# Editing a minibinder against a PilZ domain protein

The surface this binder covers is mostly loop, with strands and a short helix at its edges, and it mixes hydrophobic side chains with charges of both signs. It belongs to a PilZ domain protein from Aneurinibacillus.

Target: MQYKRQEGFRLAFPDGLAGTFRILRLEEKNVNSREGDALIHDISPKGAKFSTALDLPLYRGELEVSLHFTLYHEPFDIRGILKWQQEKMGRQVYGMTFLADSYRESELLSELKEYHKEHRQGDK

Starting binder, 63 residues: QNMTEEEAEKFLSQMDIDELLEAYSKGSKELRKFIKKRIKKPDISIEETIKAQFYIHDVEKNQ

Backbone model:
């Protein structure tokens, strides 16, 4: 019997992790928007969930964004494709899959694990 | 302004993006709602829609 493990480590941020995003491209058209504020709800080695007040035009086609955030010391600047959108309480929530060539997955995973250790100790 | 949805759509369809955004900044909550729907229509360019979303956010943030 073969197991397929599709799920990696995923770190949730109950109060949200502050970050920014930029719209880079919609379909074949370069957009290169200014930065918008993002509140990151979870991060895995391969993707993130974040929210913003902006209603991005995901309904118009494939939307590539960059997501910027810092867990500890070094900022991450990761490109990805928005996969879904949900409206919650007047904000827009997006699921994002990272583009493998825009970041080092092992570095992200290492920082996520370290962040988790520190905040698990804070539970009490 | 007590416009029907059909009247608002007709009125707003005659405006360019700069006119729509100016109307947004000065408009009632009802007018703002119609403008938010208007900027998402396919005849508005992708770039204009994105700029409008940022502008709208800035207006609401500076309330």
């Amino acid at each position: 019997m073969q197991y397929k493990r599709q799920e990696g480590f995923r770190l949730a941020f109950p109060d949200g992790l502050a970050g920014t995003f930029r719209i880079l491209r919609l379909e074949e058209k370069n957009v290169n928007s200014r930065e918008g504020d993002a509140l990151i709800h979870d991060i895995s080695p391969k993707g993130a969930k974040f929210s913003t007040a902006l209603d991005l035009p995901l309904y118009r086609g494939e939307l590539e964004v960059s997501l910027h955030f810092t867990l500890y010391h070094e900022p991450f600047d990761i490109r990805g494709i928005l996969k879904w959108q949900q409206e919650k309480m007047g904000r827009q929530v997006y699921g994002m899959t990272f583009l493998a060539d825009s970041y080092r997955e092992s570095e992200l995973l290492s920082e996520l694990k370290e962040y988790h250790k520190e905040h698990r100790q804070g539970d009490k | 302004q007590n416009m029907t949805e059909e009247e608002a759509e007709k009125f707003l369809s005659q405006m360019d993006i700069d006119e729509l955004l100016e109307a947004y900044s000065k408009g009632s909550k009802e007018l703002r709602k119609f403008i938010k729907k208007r900027i998402k229509k396919p005849d508005i360019s992708i770039e204009e829609t994105i700029k409008a979303q940022f502008y709208i956010h800035d207006v609401e943030k500076n309330q």

All structures here are computed, and every verdict on binding comes from a prediction of the interface, not a measurement. Each step edits the incumbent, the best binder so far, and is compared with it.

## Helix 4 and its approach from helix 3

Q: Step 1 combines I46L and F54Y in helix 4. Binder I46 touches target L26 and R60, while F54 rests on target S33 through G36 and L54. What happens?

A: The modelled interface deteriorates. Leucine keeps both partners; tyrosine hydrogen-bonds to target S33 and the R34 backbone but leaves E35 and G36. Those bonds may not repay the lost packing, though either edit could be responsible.

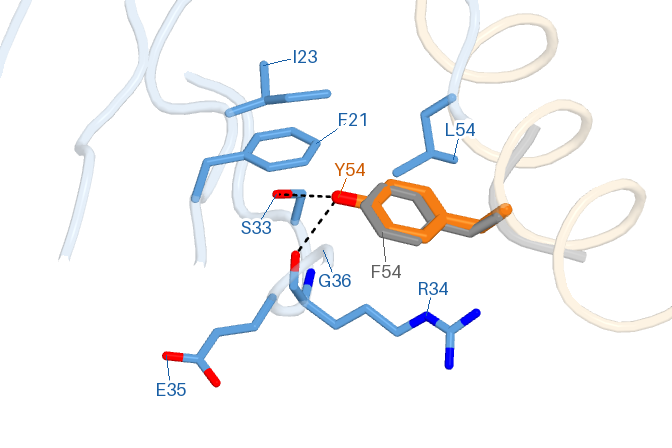
F54Y near target S33, R34 and L54, with the old side chain gray, the new one orange and target residues blue. Only one of the repeated predictions is pictured each time, with dashes for its possible hydrogen bonds; the text follows the consensus of the predictions, so the two can differ.

Q: Binder K40, in helix 3, forms a salt bridge with target D55 and lies against Y59. How does K40P fare in step 2?

A: It is predicted to be strongly deleterious, and no reliable pose emerges. Proline removes the charge and probably disturbs the helix.

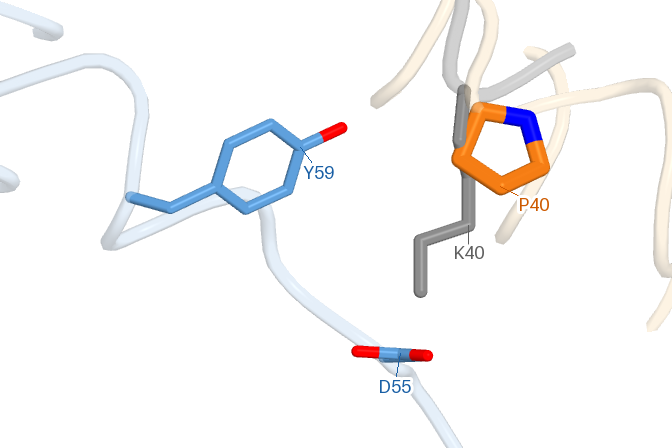
K40P with target D55 and Y59.

Q: Step 3 tries I46S and F54W, again at the contacts with target L26 and R60 and the S33 loop. What follows?

A: The pair comes out behind in the prediction. Serine loses target R60 and tryptophan loses S33, although binder K41 and T49 gain hydrogen bonds to R60. Either size change could spoil the fit.

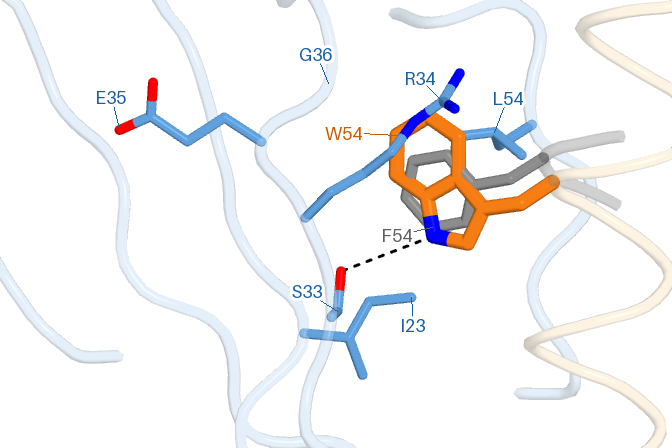
F54W beside target R34, E35, G36 and L54.

Q: Step 4 pairs P42L, at a loop residue grazing target R60, with F54L, against the S33 loop and target L54. What is the effect?

A: The modelled interface deteriorates sharply, leaving the pose uncertain. A looser binder loop or the missing aromatic ring could explain it.

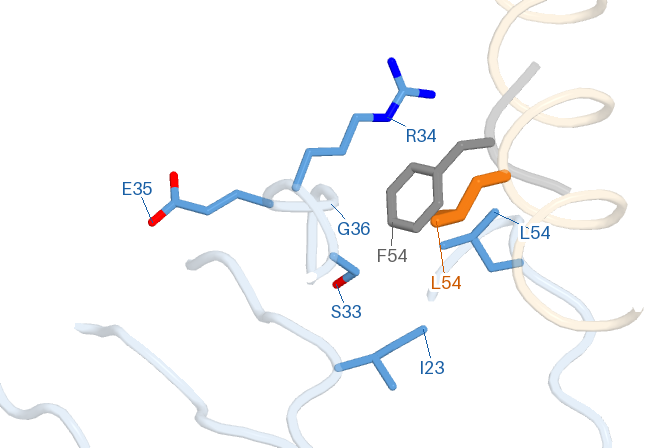
F54L with target S33, R34 and L54.

Q: Binder D58, in helix 4, forms a salt bridge with target R34. What does D58R do in step 5?

A: It is predicted to be deleterious, with no dependable pose. Two facing arginines probably repel each other.

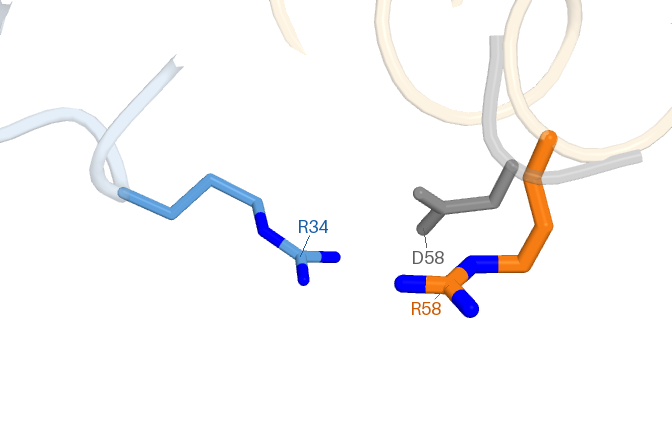
D58R with target R34.

## Around target D55 and Y59

Q: Step 6 makes K40R, at the lysine that pairs with target D55 and touches Y59. How does it compare?

A: The modelled interface improves, and K40R joins the incumbent. Both contacts persist, so they alone do not explain the gain. Arginine's broad, flat charged group may suit the carboxylate and ring better.

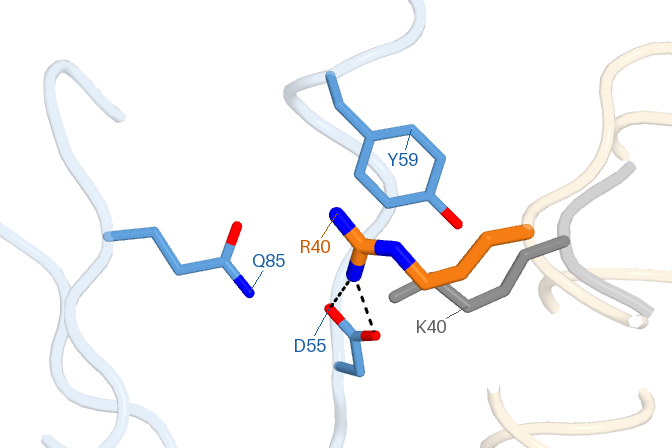
K40R among target D55, Y59 and Q85.

Q: Binder Q53, in helix 4, touches target L54 and D55 and hydrogen-bonds to the D55 backbone. What about Q53E in step 7?

A: It comes out far behind in the prediction. Glutamate loses that bond and the L54 contact, and sits close to target D55. It likely suffers from both repulsion and the lack of an amide donor.

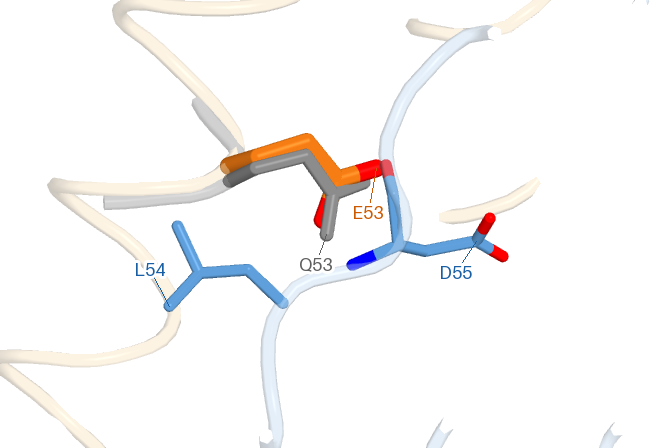
Q53E beside target L54 and D55.

Q: Step 8 tries R40I, replacing the arginine that meets target D55 and Y59. What results?

A: The edit is predicted to be deleterious. Isoleucine touches target D55 and its backbone bonds to Y59, while nearby packing rearranges. The lost salt bridge is the likeliest cause.

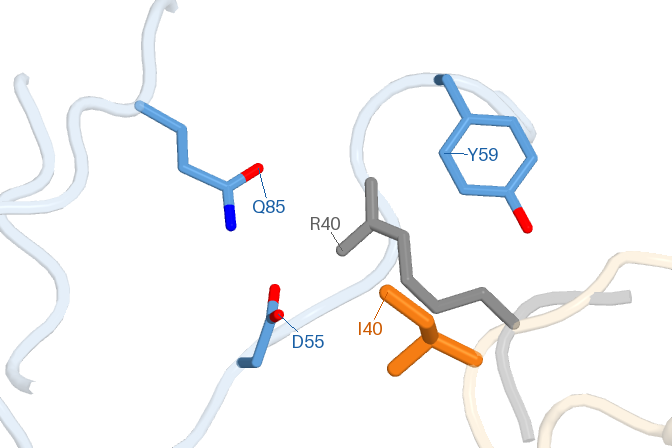
R40I with target D55, Y59 and Q85.

Q: Step 9 combines I44W and Q53W. Binder I44, in the loop, bonds through its backbone to target R60; Q53 meets target L54 and D55. What is the verdict?

A: The modelled interface deteriorates greatly. The bonds to target R60 and D55 survive and W53 adds one to Y59, but W53 leaves target L54 and binder I50 leaves P57. Bulk from either tryptophan may unseat the helix.

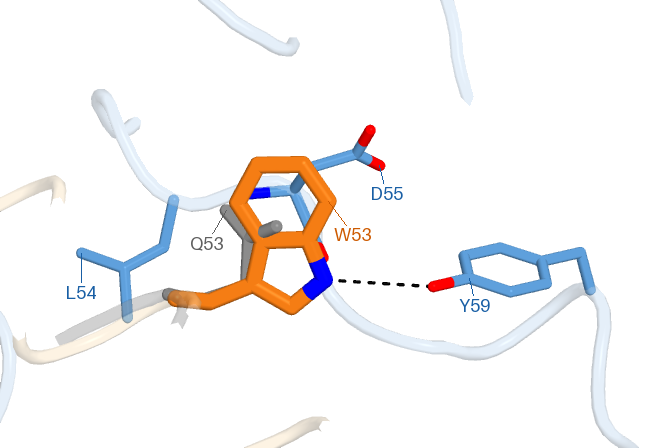
Q53W near target L54, D55 and Y59.

## The hydrophobic face and neighbouring loops

Q: Step 10 makes I44R, at the backbone contact with target R60, and I50P, where helix 4 meets target I23, V31 and P57. How do they fare?

A: They fall far behind in the prediction, without a trustworthy pose. Proline plausibly distorts the helix, though arginine near target R60 could contribute.

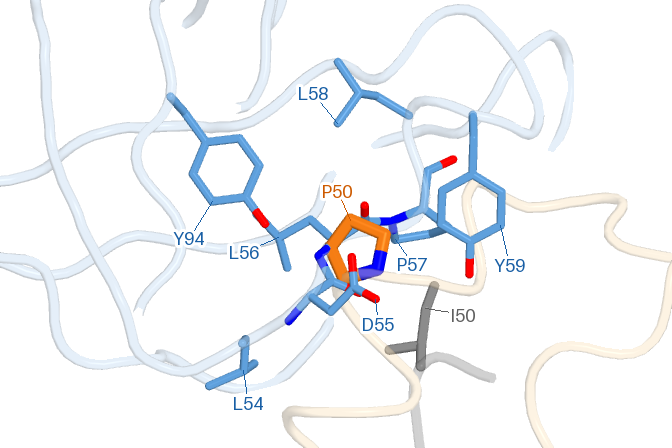
I50P, laid onto the earlier design's pose, near target L54, D55 and P57.

Q: Step 11 makes F54L alone, where the ring touches target S33, R34, E35 and L54. What happens?

A: It is predicted to be strongly deleterious, and the pose is unresolved. Leucine probably cannot replace the ring's broad surface, which could suffice to explain step 4.

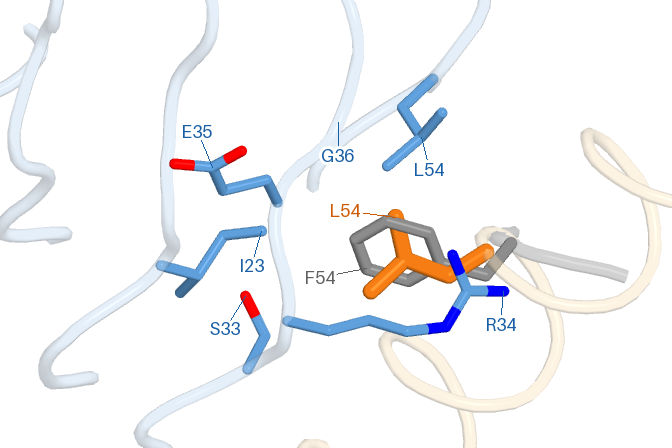
F54L with target S33 through G36 and L54.

Q: Binder I46 now touches only target L26. What does I46R bring in step 12?

A: The modelled interface deteriorates sharply. Arginine touches target L26 and R60, and binder R40 gains a backbone bond to Y59, but I50 loses target V31. A positive charge near target K29 and R60 is probably unwelcome.

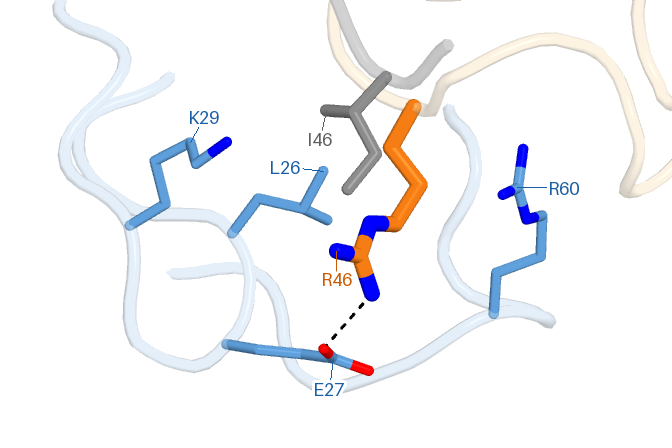
I46R among target L26, E27, K29 and R60.

Q: Step 13 makes F54Y alone, against the target's S33 loop and L54. Where does it land?

A: It comes out behind in the prediction. Tyrosine hydrogen-bonds to target S33 and R34 but gives up E35. With leucine's result, this suggests a site fitted to an unsubstituted ring.

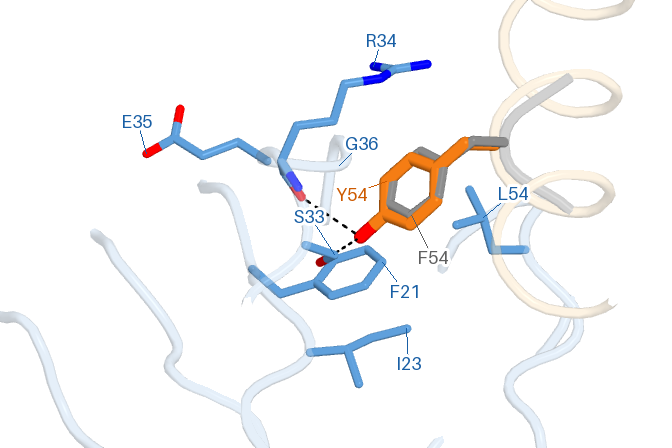
F54Y near target F21, S33, R34 and L54.

Q: Binder P42 makes only glancing contact with target R60. What does P42S do in step 14?

A: It is predicted to be deleterious. Serine has no lasting target contact, binder K36 gains a bond to the target G90 backbone, and binder H57 loses target A53. Proline may help by stiffening the loop.

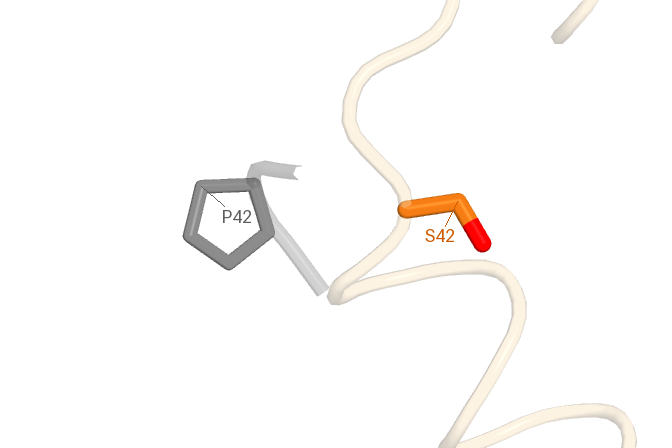
P42S, with the old binder laid onto the new pose and no target residue close enough to draw.

## Along the length of helix 4

Q: Step 15 combines E47D and T49V. Binder E47 has no stable partner in the incumbent, and T49 just brushes target P57, Y59 and R60. What follows?

A: The pair comes out ahead in the prediction, and both edits are kept. D47 forms a salt bridge with target K29, and V49 settles against P57 as binder I50 leaves it. The charge pair, the nonpolar contact or both may be responsible.

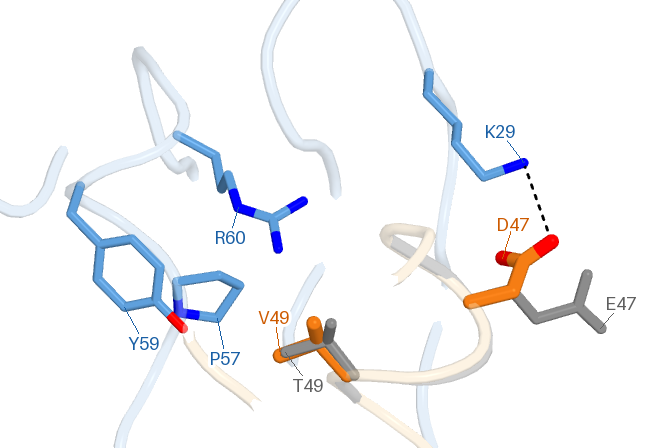
T49V and E47D with target K29, P57, Y59 and R60.

Q: Step 16 tries Q53S, at the glutamine that lies against target L54 and bonds to the D55 backbone. What is the result?

A: The modelled interface deteriorates. Serine keeps the bond but loses the packing. Binder R40 also loses its salt bridge, K41 its bond to target R60, and F54 its contact with E35. Glutamine's length seems to support the surrounding interface.

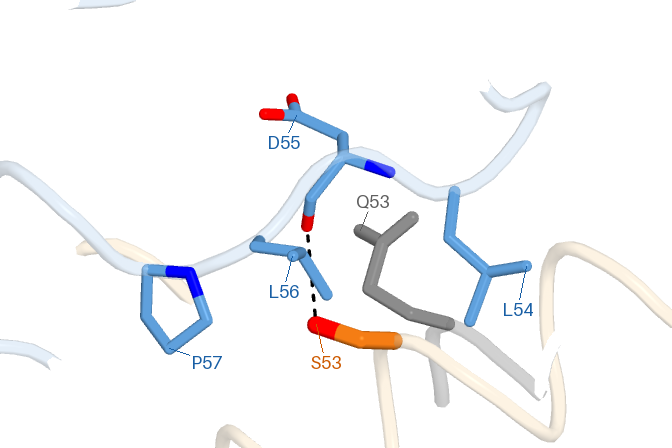
Q53S beside target L54, D55 and P57.

## Opposite ends of the binding face

Q: Step 17 makes R40E, at the contact with target D55 and Y59. How does it compare?

A: It is predicted to be strongly deleterious. Glutamate still touches target Y59 but brings a like charge to D55, and binder Q53 loses target L54. Repulsion fits the trend here: arginine leads, isoleucine trails, and glutamate trails badly.

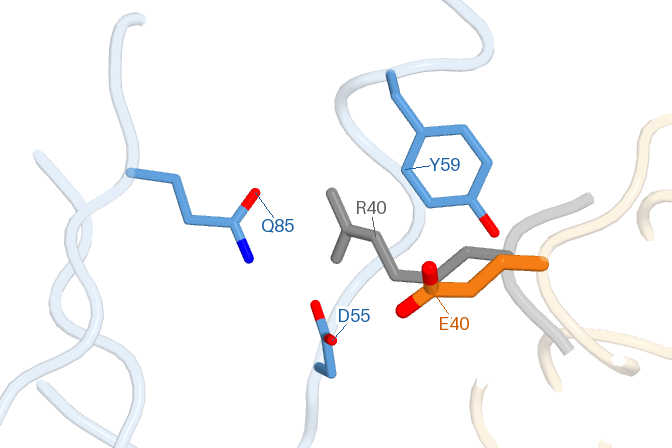
R40E among target D55, Y59 and Q85.

Q: Binder H57, late in helix 4, touches target L54. What does H57A do in step 18?

A: The modelled interface improves, and H57A is kept. Alanine holds the same contact, so the contacts offer no clear explanation. It may relieve crowding or stabilize the helix.

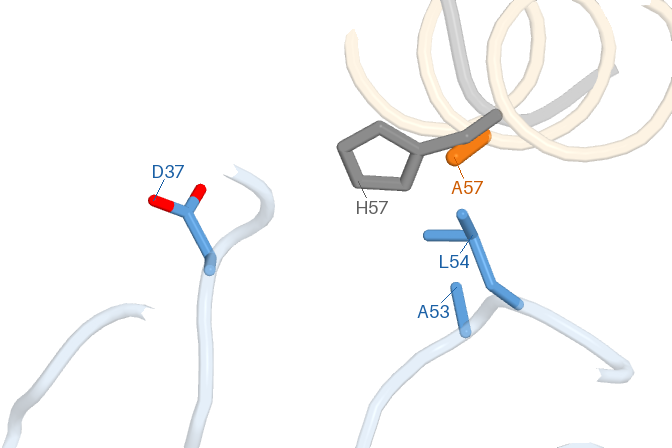
H57A near target D37, A53 and L54.

## The whole interface

The best design carries K40R, E47D, T49V and H57A. It comes out far ahead of the start in the prediction, with a confidently modelled interface.

Final binder: QNMTEEEAEKFLSQMDIDELLEAYSKGSKELRKFIKKRIRKPDISIDEVIKAQFYIADVEKNQ

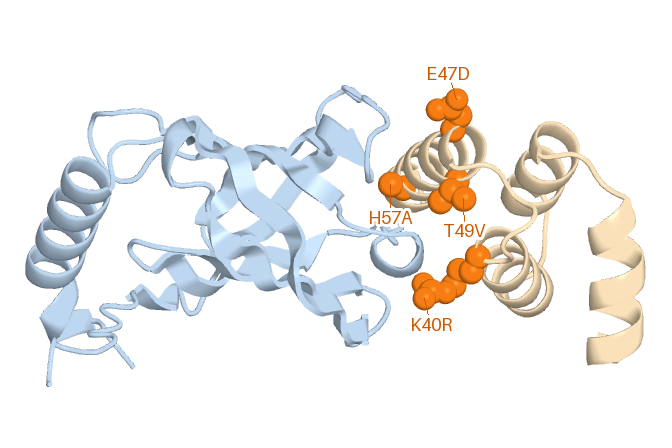
The final complex, with the target pale blue, the binder pale orange and side chains that differ from the start as orange spheres.

The predictions favor a helix with a hydrophobic face bordered by complementary charges. Binder F54 covers the target's S33 loop and L54, I50 meets I23 and V31, I46 meets L26, and V49 meets P57. At binder position 53 they favor glutamine, which both packs and bonds to the target D55 backbone, and at 57 alanine over histidine.

Around this face, the modelled charge pairs are binder R40 with target D55, D47 with K29, D58 with R34, and K61 with D37. D47 and V49 are supported only as a pair, and K61 is untested. The binder loop holds target R60 through the backbones of K41 and I44, perhaps steadied by P42.

The predictions disfavor acids at binder positions 40 and 53, arginine at 46 and 58, proline in the contacting helices, and leucine or tyrosine at 54, even when the replacement adds hydrogen bonds.